The target is an SgcJ/EcaC family oxidoreductase from an Acidobacteriota bacterium.

Target sequence: MKRLIHLLVPVCLAGSLFAGDSQTDIDRDVWDVIRRTVVESDIEGMAATYHPDAVFVFPGGTRLIREQLAEWGRDMVEMKAAGTTAKVAFRFTERQVDEHTAFEVGMFKYTATTKSGESTSYHVPFEALLVKKDGRWLMMMERQHAQVGEDAWNASQPLRAGS

Starting nanobody, numbered sequentially along the chain: QVQLVESGGGSVQAGGSLRLSCAASGYTGILFAMGWFRQAPGKEREGVAALSTGDGKTYYADSVKGRFTVSLDNAKNTVYLQMNSLKPEDTALYYCAASTRNVFGPFLRSQWDYWGQGTQVTVSA

The predicted pose of the binder on its target:
């Protein structure tokens, strides 16, 4: 008895199973934490989303994530002294998620608001390499590209919305 | 090593104009932000104008909006500051700055990787 199942095995079955669970865990462990820690100016909470040996990649080079976090921490201190607040939003165009590894491509919109209420937004295409270690997702690499205009943000359409 | 060399400073009477230039050398890639800071006698260094090279967006201190214009010549890796309607309070040492990464909050000094030696601007009453 030969079943047509050998010809009709759904290609997306494994993807649906893992994309739902692991993608939600990445959002919880990484992206939701980053959104929260940007609002709260919590550099230690933000640092917890990275593997200690993670690499930050930018248009002019690369550096260890601890060096980049030190700069972001000084930025947060300087912003707080000026009365400036911030928030960030993420859109993904590609999320390749497996049980213990992931590669994600997207754009973030960072918004700074002065104490007078004026807001400025920055739109940055980015890539992330993520690993799951000891039950928690961590960024192993973050690459930021040169910032782009709002038209590029408005034209970006995520393949899957983050939670 | 990136080196930034400012030029175009000098003395001018109030209401006059000056154009500052800053040439970047020693960098094989594209600088992703360039800008201008100034330090007046007895005052803290402050941001004046900045430009993001990725989207061409410009930023100005409130005290210079409408009077100063920042621009970039990508072919020469040179940023300019056109200063019109100059006032005595614009008297300062003007510094060029550059970054090899994205700059969010362009007048946060911690985000600028490279600094020039400065060029003096003096505006007499």

All structures and binding effects here were computed, not measured, so however plausible, they remain predictions.

The first mutant, L to Y at position 108 in CDR3, looked like a worse binder than the starting design in the prediction. Leucine had rested against the target's E78 and M79. Tyrosine kept those contacts and added a hydrogen bond to the target's T84, so the contacts alone don't explain the drop. The starting design remained the running best.

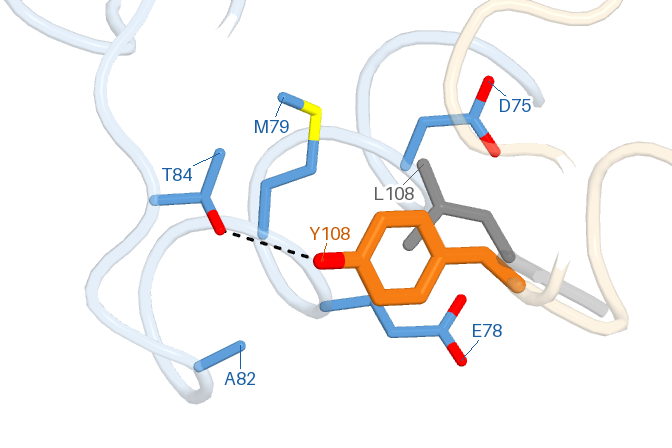
L to Y at binder position 108, with the old side chain gray, the new one orange, and target residues including E78, M79 and T84 blue. Dashes in these pictures mark polar contacts in a single prediction; the text counts only contacts that most of the models share.

For K to S at position 57 in CDR2, the model expected binding to hold. Lysine had only grazed the target's T120 and S121, and serine made no lasting contact, so there was probably little to lose. The mutation was not kept.

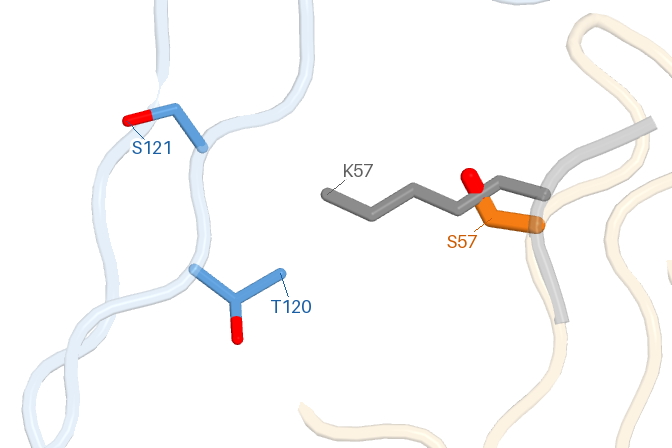
K to S at binder position 57, beside target T120 and S121.

Combining K to S at position 57 with T to S at 100 and R to K at 109, both in CDR3, made the predicted interaction neither stronger nor weaker. S57 again sat clear of the target. S100 kept the backbone hydrogen bond to the target's G60 but lost threonine's packing there, while K109 kept the backbone bond to the target's E78 and added a salt bridge. Backbone bonds often survive conservative swaps, which may explain the tolerance. None of these was carried forward.

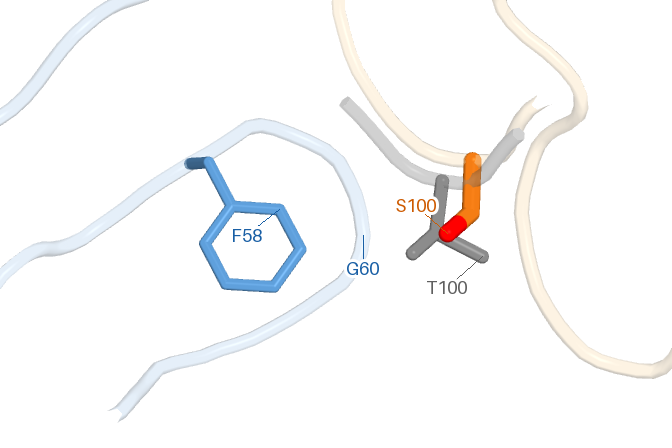
T to S at binder position 100, with target F58 and G60.

A CDR3 mutant with T to F at position 100, N to W at 102 and Q to Y at 111 was expected to weaken the complex greatly. The model could no longer place the binder reliably. In the running best, T100 had hydrogen-bonded to the target's G60, N102 to the backbone of its H145 and Q147, and Q111 to its D75. Large rings may not have fitted these polar sites, but this mutant could not single out a cause, and it was dropped.

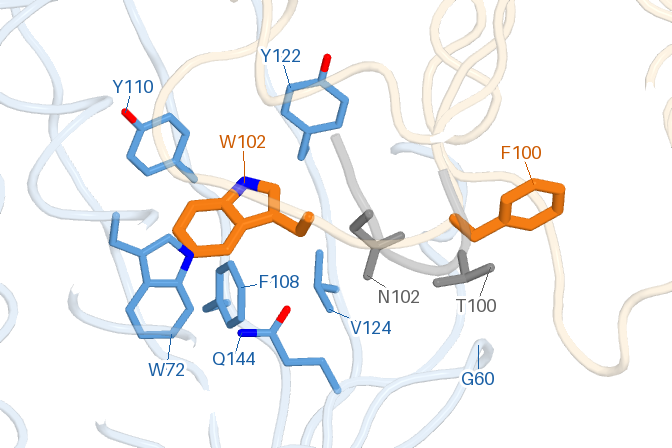
N to W at binder position 102 and T to F at 100, with target residues including G60, W72, Y110 and Y122.

The binder bearing only N to W at position 102 was predicted to engage the target far less tightly than the running best. Again no reliable binding geometry emerged, so this mutation was enough by itself to disrupt the model. Asparagine's compact amide had bonded to the target backbone while nestling against A146 and Q147, an arrangement a bulky indole probably could not reproduce. N102 stayed.

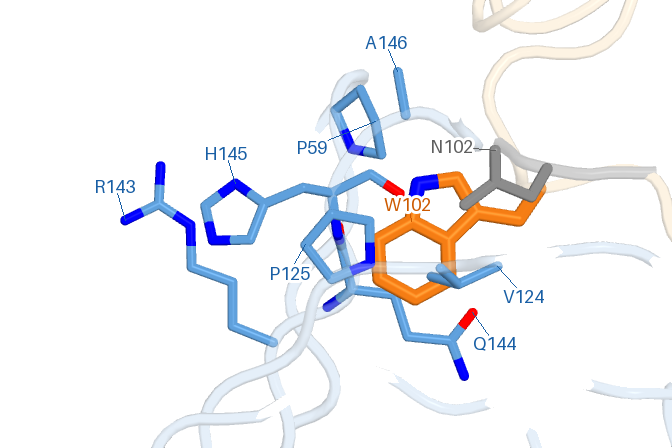
N to W at binder position 102, laid onto the earlier design's pose, with target P59, Q144, H145 and A146.

Once F to L at position 32 in CDR1 was introduced, the nanobody became a tighter binder in the model. Both side chains lay against the target's P59 and A146, so no new partner explains the gain. Perhaps the smaller leucine fitted this nonpolar patch more comfortably. This mutant became the running best.

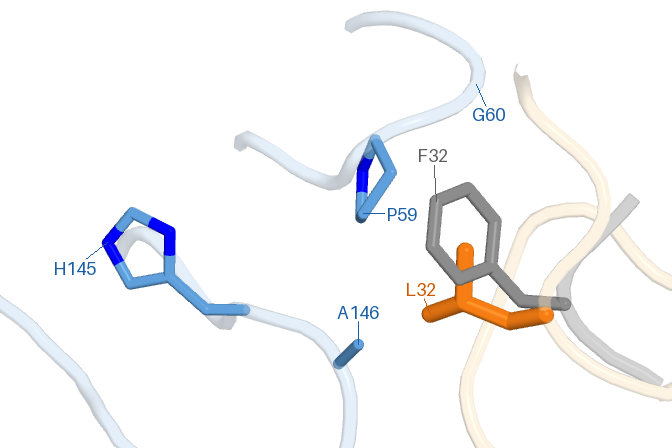
F to L at binder position 32, with target P59, G60, H145 and A146.

The variant with I to L at position 30 in CDR1, plus R to H at 101 and V to Y at 103 in CDR3, looked like a worse binder computationally. L30 settled onto the target's G60, and Y103, like valine, only brushed its Y122 and Q147. H101 hydrogen-bonded to the target's R63 and E71, giving up arginine's salt bridge with E71. The binder's G105 also lost its backbone bond to the target's Y122. Either loss could have contributed, and the set was discarded.

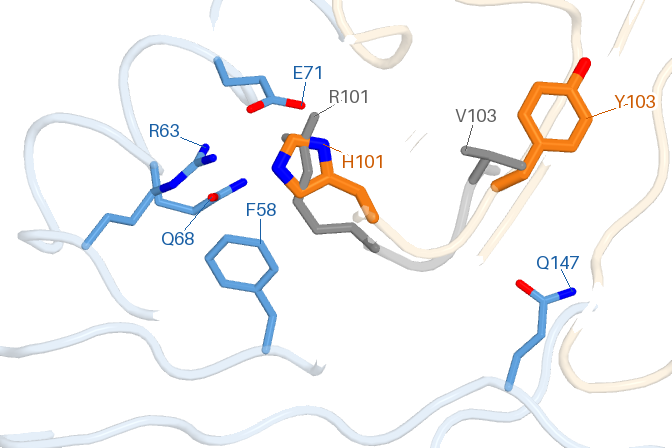
R to H at binder position 101 and V to Y at 103, with target F58, R63, E71 and Q147.

For G to N at position 54 and Y to M at 59 in CDR2, together with P to Y at 106 in CDR3, the model expected binding to stay about level. N54 gained packing on the target's A146 and a hydrogen bond to its Q147 backbone, and Y106 reached its Y122. However, M59 lost tyrosine's contacts with the target's T120, Y122 and Q147, and the binder's S52 and D55 lost packing too. Gains and losses may have cancelled, and the running best was unchanged.

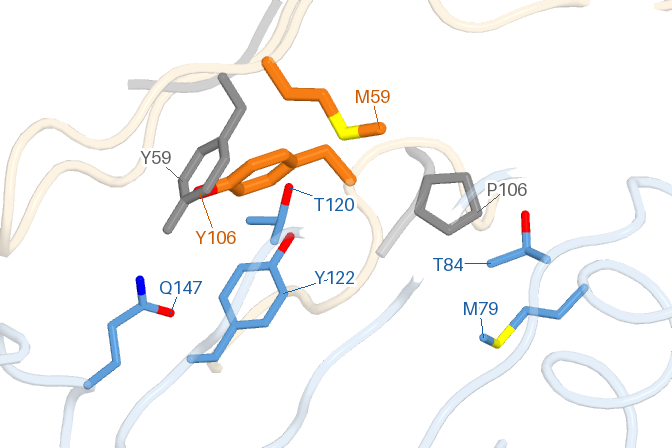
Y to M at binder position 59 and P to Y at 106, with target residues including T120, Y122 and Q147.

N to W at position 102, now on the L32 background, made the predicted interaction much weaker. As before, replacing the asparagine that gripped the backbone of the target's H145 and Q147 left no trustworthy pose. N102 was retained.

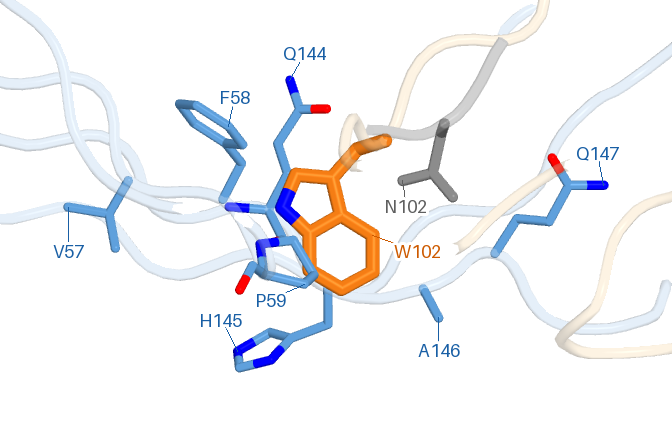
N to W at binder position 102, laid onto the earlier design's pose, with target P59, H145, A146 and Q147.

Together, L back to F at position 32, G to A at 105 and L to F at 108 were expected to weaken the complex sharply. F32 touched the same target residues as leucine but undid an earlier gain. A105 traded glycine's backbone bond to the target's Y122 for packing on M79, although the binder's F104 picked up a backbone bond to Y122. F108 left the target's D75 and reached A82 and T84. The result fitted the earlier hint that position 108 disfavors rings, without isolating it, and nothing was kept.

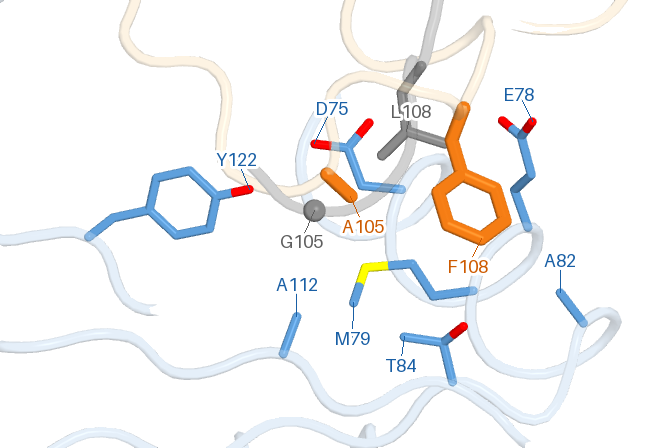
L to F at binder position 108 and G to A at 105, with target residues including E78, M79, T84 and Y122.

The binder bearing G to S at position 54 engaged the target more tightly in the model than the running best did. Glycine had hardly touched the target's Q147, whereas serine hydrogen-bonded to its backbone. That bond probably helped. Asparagine had made one too, but alongside other mutations that may have masked any benefit. S54 joined L32 in the running best.

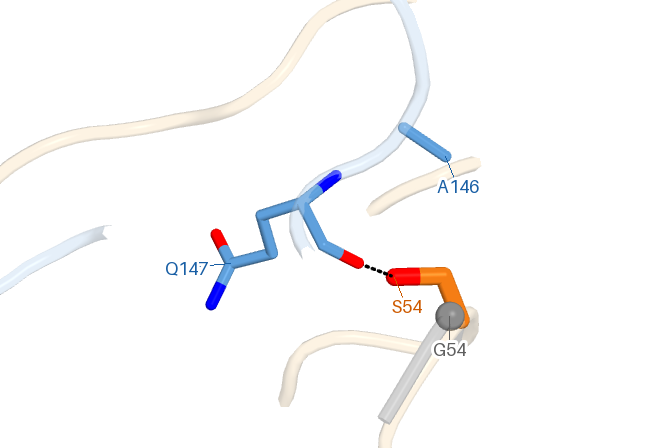
G to S at binder position 54, with target A146 and Q147.

Once G to I at position 105 was introduced, the nanobody became a weaker binder by prediction. Isoleucine leaned on the target's M79 and T84, but the backbone bond to its Y122 disappeared, as did hydrogen bonds from the binder's T100 to G60 and Y59 to Q147. The binder's R101 gained a salt bridge to the target's D75, apparently not enough to compensate. The loop may have had to shift to accommodate the branched side chain here. The running best stood.

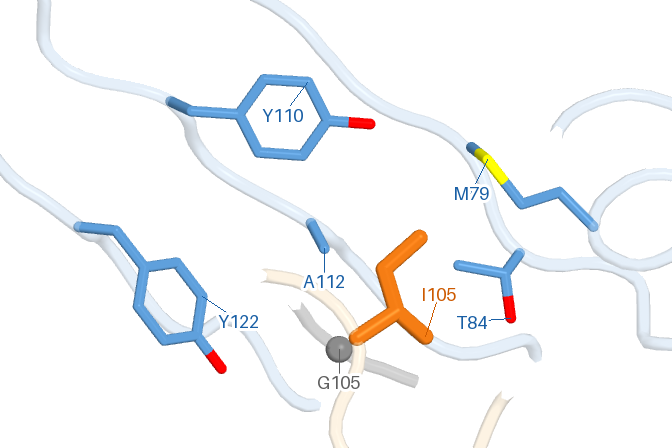
G to I at binder position 105, with target M79, T84, Y110, A112 and Y122.

The variant combining Y to V at position 59, F to L at 104 and G to I at 105 looked like a better binder in the prediction. L104 kept phenylalanine's contacts with the target's F108, Y110 and Y122, though not V124, and I105 now lay against its M79, Y110 and A112. V59 only skimmed the target, while the binder's K57 met Y122 and its D55 bonded to the G149 backbone. Since I105 alone had been unfavorable, its context evidently mattered. The smaller L104 may have made room for it, but V59's role was not separated. All three mutations entered the running best.

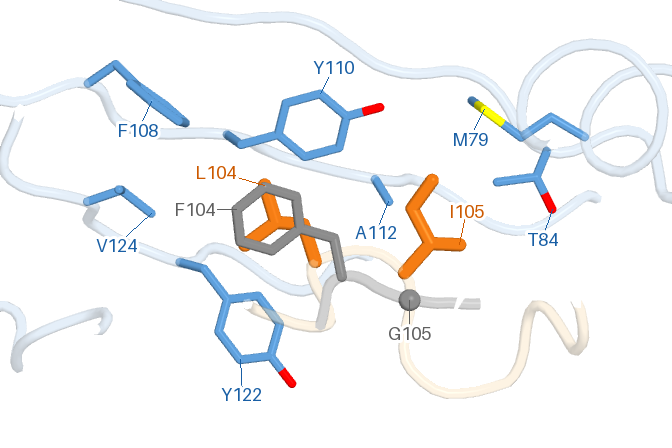
F to L at binder position 104 and G to I at 105, with target M79, F108, Y110, A112 and Y122.

For R to Y at position 101, the model expected binding to fall steeply. Arginine had formed salt bridges with the target's E71 and D75. With tyrosine, the binder took a different pose, placing the ring against the target's Y122, V124 and Q147. Together with the histidine mutant, this suggested that a positive charge here helped anchor CDR3. R101 stayed.

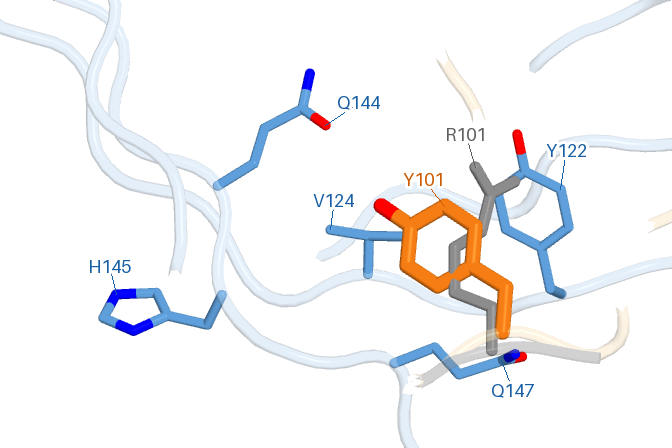
R to Y at binder position 101, with the old binder laid onto the new pose, near target Y122, V124 and Q147.

Relative to the running best, D to Q at position 55 in CDR2 made the predicted interaction weaker. Aspartate had hydrogen-bonded to the target's Q147 and the backbone of its G149. Glutamine made no stable contact, and the binder's S52 also lost its bond to Q147. The longer, neutral side chain presumably could not hold this network together, so D55 was retained.

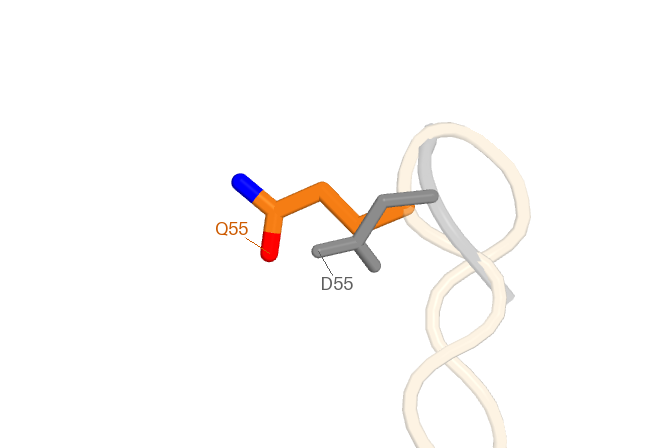
D to Q at binder position 55, with the old binder laid onto the new pose and no target residue close enough to draw.

The best design overall carried F to L at position 32, G to S at 54, Y to V at 59, F to L at 104 and G to I at 105. It was predicted to bind far better than the starting nanobody, with a confidently modelled interface.

Final sequence: QVQLVESGGGSVQAGGSLRLSCAASGYTGILLAMGWFRQAPGKEREGVAALSTSDGKTVYADSVKGRFTVSLDNAKNTVYLQMNSLKPEDTALYYCAASTRNVLIPFLRSQWDYWGQGTQVTVSA

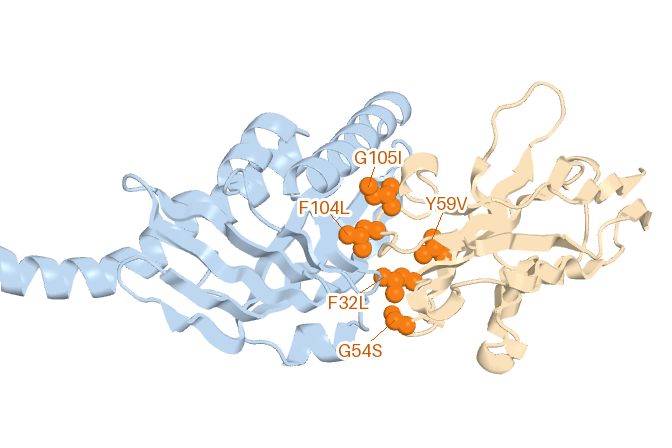
The final complex, with the target pale blue, the binder pale orange and the side chains that differ from the start as orange spheres.

Against this target, the predictions favor compact polar side chains along its H145 to G149 loop, supplied by the binder's N102, S52, S54 and D55. The target's acidic helix favors arginine at binder position 101, facing E71 and D75, supported by the binder's R109, S110 and Q111 bonding to D75 or E78. Its nonpolar surfaces favor aliphatic side chains: the binder's L32 on P59 and A146, L108 on M79, and L104 with I105 around Y110, that pair having helped only as a set with V59. The predictions argue against tryptophan at binder position 102, tyrosine at 101, rings at 108, glutamine at 55, and isoleucine at 105 on its own.